# Designing a minibinder against a DUF2203 family protein

How can a small protein cover a hydrophobic patch ringed with positive charge? That is the problem posed by this site on a bacterial DUF2203 family protein, where leucine and valine side chains lie among several arginines and a lysine.

Target sequence: MSNVFHINSRRTFSEDDARSLLPVVRRITDQAVRSSSEIQEQLRWVPKEEALYHRLTKQLESIIRTWASKISRLGCGPRGIWLVDFDAGNGWFSWRYGDDDLNFFTSNQISRGVASSAFEELLS

Starting 94-residue binder: MRLTMRIERDYPDPAEGLHAVVDVELDADDDAVDVAVAADEFVPDFILLIYFEDRDGKRYLVVVLRDDLDEEDFRVLERRLGEFKAAQEEARAQ

Folding the sequences together gives this model.
Amino acid sequence: MSNVFHINSRRTFSEDDARSLLPVVRRITDQAVRSSSEIQEQLRWVPKEEALYHRLTKQLESIIRTWASKISRLGCGPRGIWLVDFDAGNGWFSWRYGDDDLNFFTSNQISRGVASSAFEELLS
Amino acid sequence: MRLTMRIERDYPDPAEGLHAVVDVELDADDDAVDVAVAADEFVPDFILLIYFEDRDGKRYLVVVLRDDLDEEDFRVLERRLGEFKAAQEEARAQ
Repeated sequence: MSNVFHINSRRTFSEDDARSLLPVVRRITDQAVRSSSEIQEQLRWVPKEEALYHRLTKQLESIIRTWASKISRLGCGPRGIWLVDFDAGNGWFSWRYGDDDLNFFTSNQISRGVASSAFEELLS
Repeated sequence: MRLTMRIERDYPDPAEGLHAVVDVELDADDDAVDVAVAADEFVPDFILLIYFEDRDGKRYLVVVLRDDLDEEDFRVLERRLGEFKAAQEEARAQ
């Protein structure tokens, strides 16, 4: 099986490191959201039977895969559309597009974030 | 903007061997977020990990390169880093 996202999940973040990087994560995600929104708007006017519909859907998938690759290169875990985890060792910080700040979760209370099977299939 | 290359054994994992690392020195006139995004866009195929680091009173964007790059990959990388540096210097002159 291909290793499309050989995630460097070994990056462990202090709170300060995660907060320092968050603006980069926000910028990358905002760009992806804007690009995907433009494609989604076009899709509203294209019948599903048209070849253009398939091409636009593939472009949308490409935007999401590119986003996930960029997030991975920052040492973060892309866990869903537009959901990002920062491994902290004893827990993780989580951020989704639209959140004002990081949310912290401890490992002893909750399983580590798991991408949905639909999201994992998209990234494969 | 100052770019230097060094070799790092511990990234991303000591078991993975040696990695070339590009340090991008940031100064007060640089927007660190813009620089990080631009570096990733110029050389995405070469990056294993990118992060910020403070050393010796200076701030760096640290670009850890993949360990499977061959000689041709490094030639391409050097060209694209030159383009990245030129683009950043042009933006600062604006």

All structures and changes in binding described here are computed predictions, not laboratory measurements.

At the start, the binder's helix 1 lays V33, A36 and V37 against the patch formed by target P23, V24 and R27. Its D34, D40 and E41 form salt bridges with target R27, R73 and K70, respectively. Binder strand 3 adds packing and a backbone hydrogen bond. Each variant is made from the running best, initially this design.

## Strand 3 and helix 1

What does L49K/F52L do on strand 3? It is strongly disfavored by the calculation. Binder F52 originally rests against target L21 and V24, while L49 only grazes the target; the variant has no reliable placement. Lost aromatic packing or a lysine near a basic surface could be responsible.

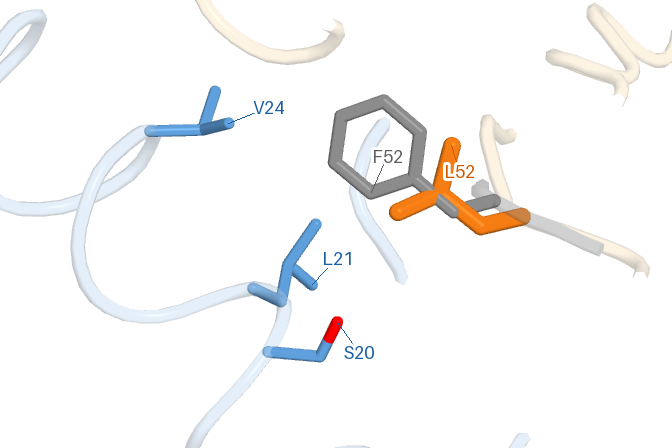
F52L near target S20, L21 and V24, with the old side chain gray, the new one orange and target residues blue. In every panel, a dashed line is a polar contact in that particular model; some don't hold up in repeat predictions, and the text doesn't count them.

How does L48H/I50K fare on the same strand? It gives a far poorer predicted binder, with no dependable pose. Binder L48 had only brushed target R73, but I50 bonded to the R73 backbone and leaned on target L74. Lysine probably suits that leucine poorly, though the histidine may also contribute.

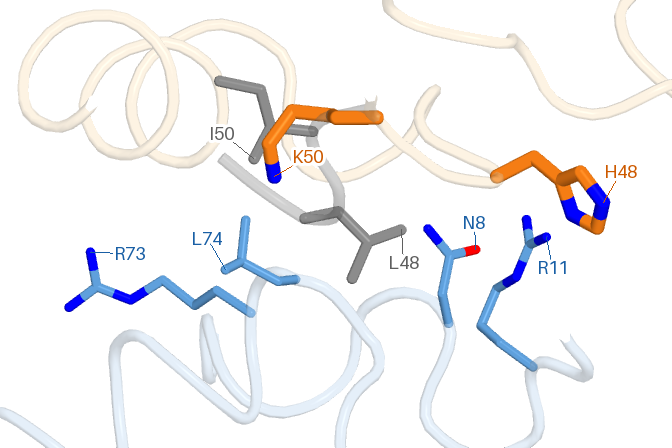
L48H/I50K beside target N8, R11, R73 and L74.

What if helix 1 trades acids for aromatics, with D40Y/E41W? The calculation heavily disfavors this. Neither ring can reproduce the salt bridges to target R73 and K70, and no convincing complex emerges. Lost charge and added bulk are both plausible causes.

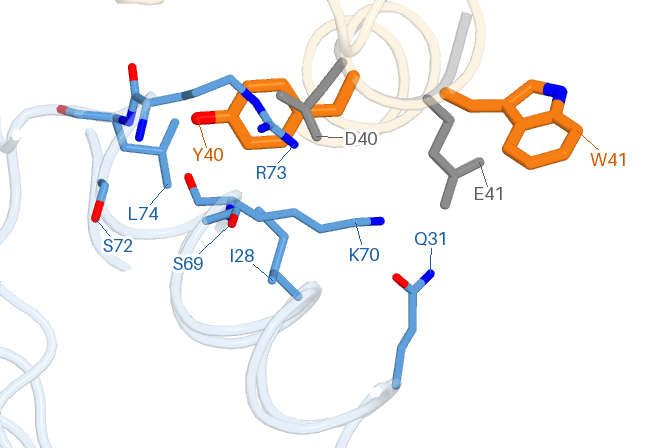
D40Y/E41W with nearby target residues, including K70 and R73.

And A36L/E41K, on the same helix? Predicted binding is much poorer, and the pose becomes uncertain. Leucine may crowd target V24, where the small A36 fitted, while lysine may repel target K70, the former partner of E41.

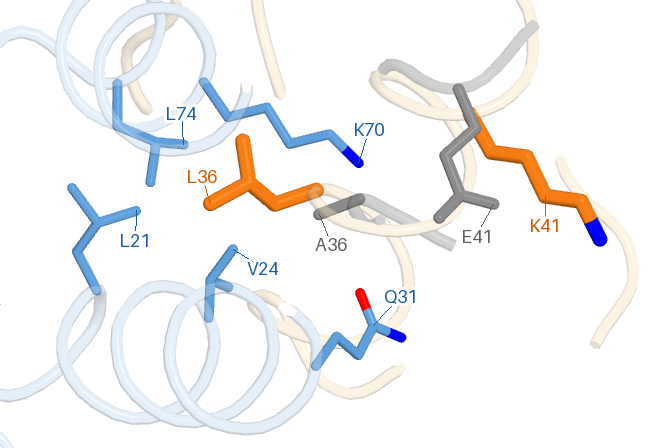
A36L/E41K near target L21, V24, Q31, K70 and L74.

What comes of I50L/Y51F on strand 3? It is favored by the calculation and becomes the running best. The pose shifts, yet L50 keeps the backbone bond to target R73 and the packing against L74, and F51 meets target R11 as tyrosine did. A subtly better fit is possible, but neither edit can take the credit alone.

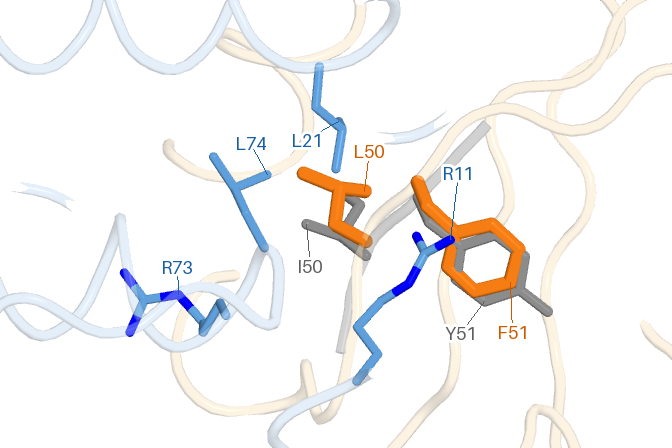
I50L/Y51F beside target R11, L21, R73 and L74.

How does an acid on that strand, L48E, compare? It makes a better predicted binder and is carried forward. Leucine skimmed target R73, whereas glutamate lightly touches both R10 and R73. No salt bridge appears, so the gain may reflect longer-range attraction to these arginines.

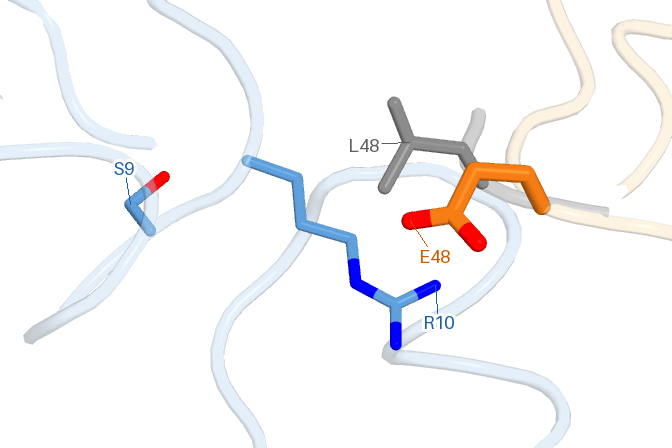
L48E near target S9 and R10.

## Strands 2 and 4, outside the contact surface

What happens with H19Q/V64K, on strands 2 and 4 respectively? The calculation favors the pair, which joins the running best. Neither position makes steady contact with the target before or after, and binder F51 loses its packing against target R11. The contacts do not explain this gain.

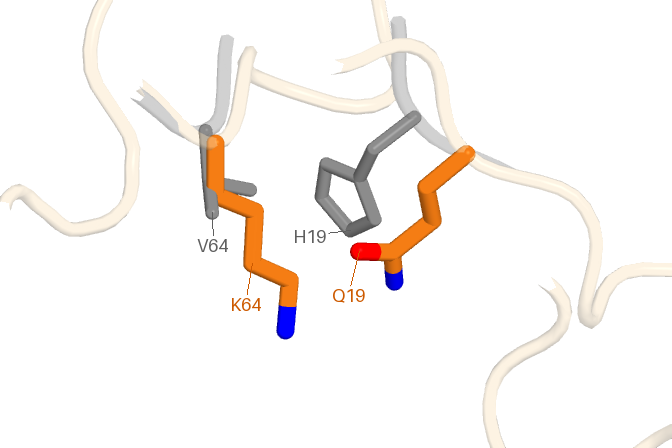
H19Q/V64K, with no target residue close enough to be drawn.

## Charged edges and the hydrophobic patch

Back on strand 3, what is the effect of E48R/F52M? The variant is a far poorer predicted binder and cannot be placed reliably. In the running best, the backbone of E48 hydrogen-bonds to target R10, and F52 covers target L21 and V24. Arginine may be repelled here, and flexible methionine may be a poor substitute for a flat ring.

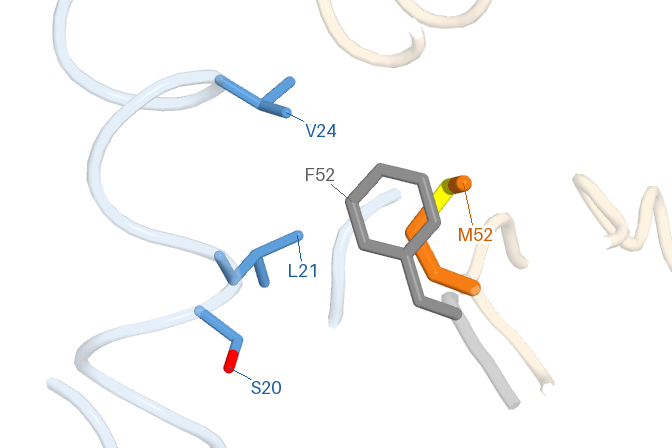
F52M beside target S20, L21 and V24.

What about shortening an acid on helix 1, with E41D? Predicted binding is about the same, and the running best stands. Aspartate preserves the salt bridge to target K70, suggesting that charge matters more here than reach.

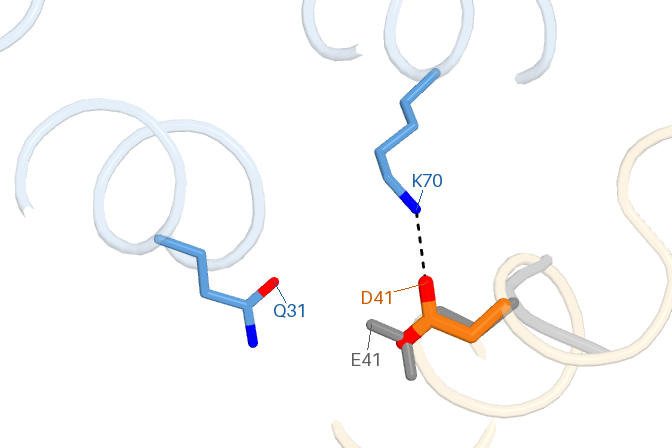
E41D near target Q31 and K70.

How does F52V fare alone on strand 3? It is strongly disfavored by the calculation, leaving no trustworthy pose. Valine is hydrophobic but probably too short to cover target L21 and V24 as phenylalanine does. The paired variants carrying leucine or methionine here are also consistent with a need for the ring.

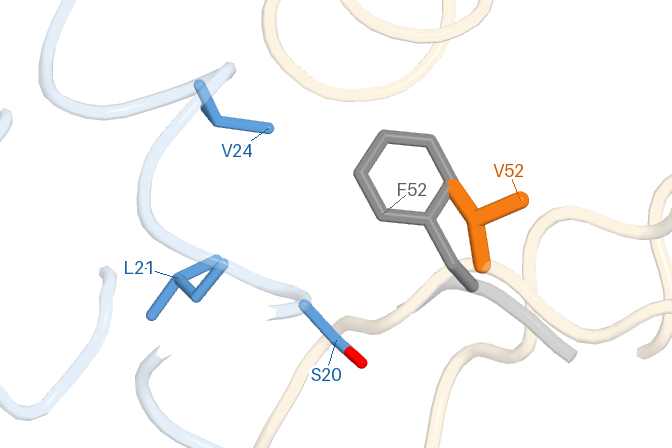
F52V with target S20, L21 and V24.

What does A36G/V37R do to helix 1? It yields a much poorer predicted binder. A36 and V37 had rested on target V24 and R27, respectively, and the variant finds no clear docking position. Glycine may loosen the helix and remove packing, while arginine would face another positive charge.

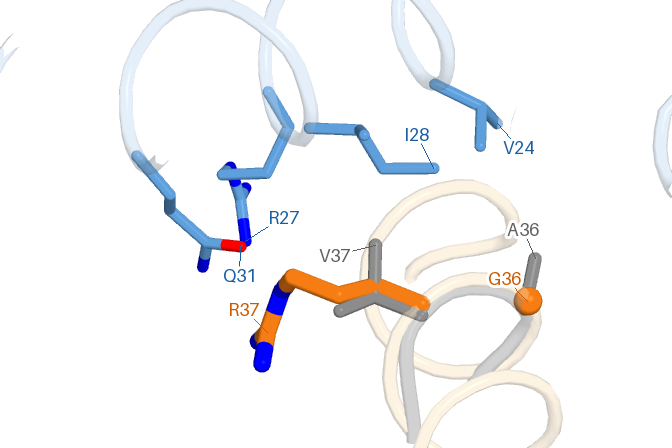
A36G/V37R near target V24, R27, I28 and Q31.

And a ring on strand 3, through L49Y? The calculation disfavors it by a wide margin. Tyrosine keeps leucine's packing against target R11 and adds L74, while binder F51 regains its contact with R11. These contacts do not account for the loss: touching more of the target need not improve a design.

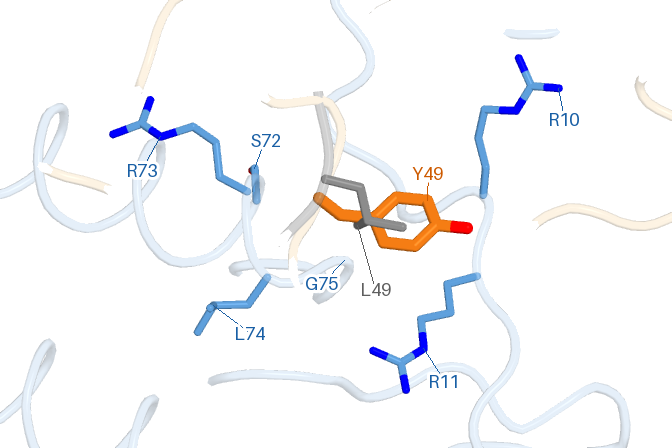
L49Y among target residues including R10, R11, R73 and L74.

What follows from V33A/L50I, spanning helix 1 and strand 3? Predicted binding is poorer. A33 still meets target P23 and V24 but loses R27, and I50 keeps the backbone bond to target R73 but loses its packing against L74. Thinner packing at either position could explain the decline.

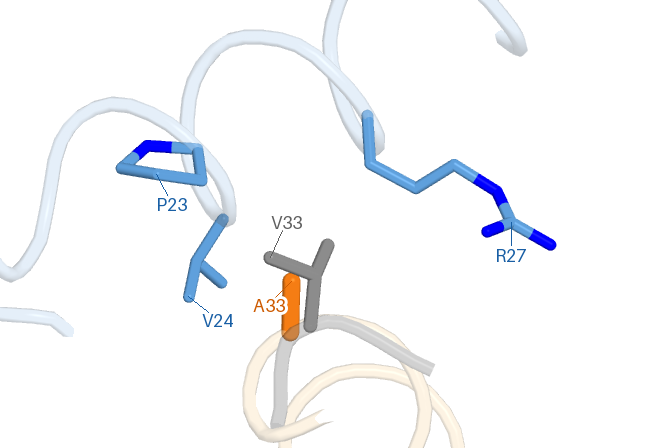
V33A beside target P23, V24 and R27.

## Around the target's arginines

How does P44Y, in the binder loop before strand 3, turn out? It is sharply disfavored by the calculation. Proline only grazes target R73, whereas tyrosine lies against it. That added contact does not explain the result; proline may instead matter for the loop's shape.

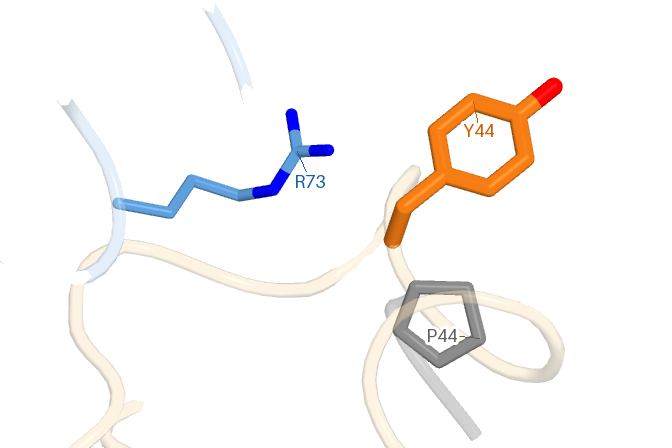
P44Y next to target R73.

What if E41Q/E48Q turns acids on helix 1 and strand 3 into amides? The result is a poorer predicted binder. The salt bridge from position 41 to target K70 fades to a light touch, and position 48 loses its backbone bond to target R10, merely brushing R73. Since size hardly changes, lost charge at one or both positions is the likely cause.

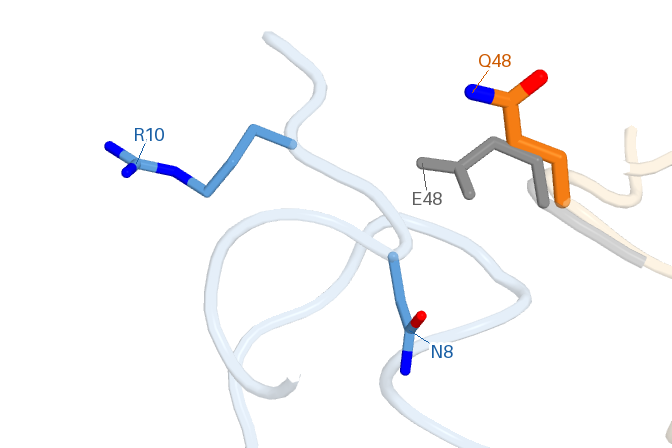
E48Q near target N8 and R10.

How does the loop respond to P44W? Predicted binding is far poorer. Proline's slight contact with target R73 gives way to a complex with no settled arrangement. As with tyrosine, the loop may miss proline's rigidity or lack room for a large ring.

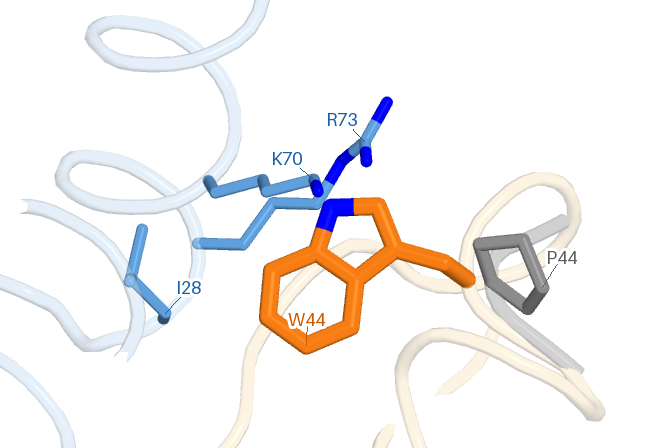
P44W with target I28, K70 and R73.

What does V33T change on helix 1? The calculation finds little difference, so valine stays. Threonine has a similar branched shape and maintains the packing against target P23, V24 and R27, which suggests that this position tolerates a hydroxyl.

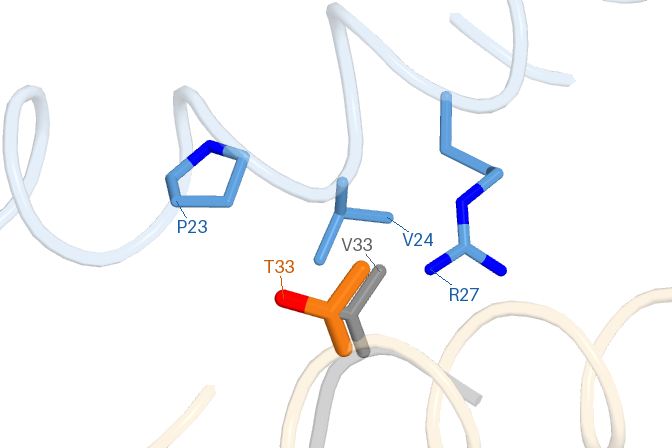
V33T beside target P23, V24 and R27.

Where does E48N/F51W on strand 3 lead? It is disfavored by the calculation. In a shifted pose, N48 exchanges the bond to target R10 for hydrogen bonds with N8 and S9, W51 settles against target R11, and binder L50 gains packing with target R73. The new contacts may not repay the lost charge, though the tryptophan could also be at fault.

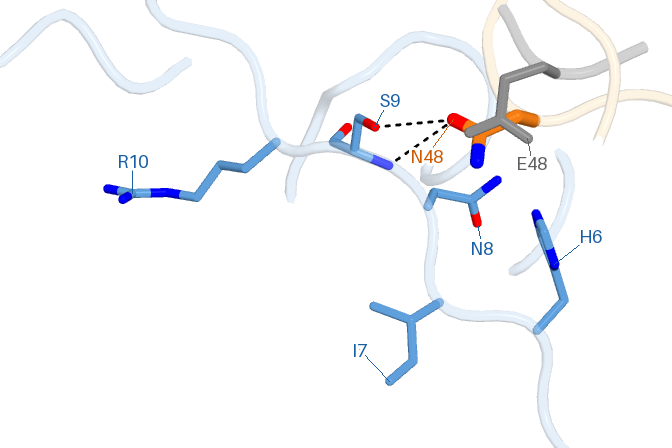
E48N near target H6, I7, N8, S9 and R10.

What about E41D/L49S, on helix 1 and strand 3? This is a much poorer predicted binder. D41 retains the salt bridge to target K70, but S49 gives up leucine's packing against target R11 and only skims R73. Because E41D alone was neutral, L49S is the likely cause.

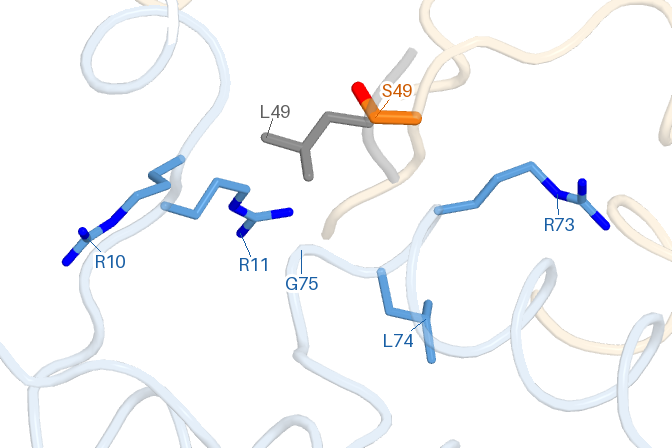
L49S among target R10, R11, R73, L74 and G75.

## The interface as a whole

The overall best design carries H19Q/L48E/I50L/Y51F/V64K. It is a far better predicted binder than the start, with a confidently modelled interface.

Final sequence: MRLTMRIERDYPDPAEGLQAVVDVELDADDDAVDVAVAADEFVPDFIELLFFEDRDGKRYLVVKLRDDLDEEDFRVLERRLGEFKAAQEEARAQ

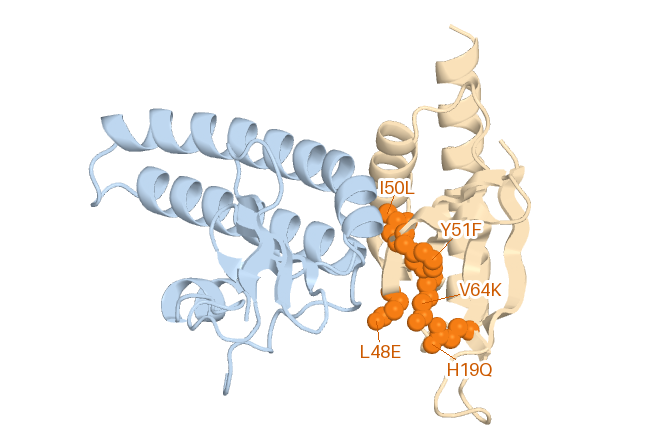
The final complex, with the target pale blue, the binder pale orange and side chains that differ from the start as orange spheres.

Against this target, the predictions favor a fitted hydrophobic center bordered by acids. On binder strand 3, that means phenylalanine at 52 over target L21 and V24, leucine at 49 against target R11, and a nonpolar residue at 50, here leucine, that meets target L74 while bonding to the R73 backbone. On helix 1, they favor compact side chains at 33, 36 and 37, with valine or threonine serving at 33.

Around that center, the favored design sets D34 against target R27, D40 against target K70 and R73, an acid at 41 against K70, and E48 near target R10. Its loop keeps P44 and rests I47 on target R73. The predictions argue against shrinking binder F52, putting large rings at 44, or placing tyrosine or serine at 49. On the less direct evidence of paired edits, they also discourage removing the acids or adding positive charge to the binding face.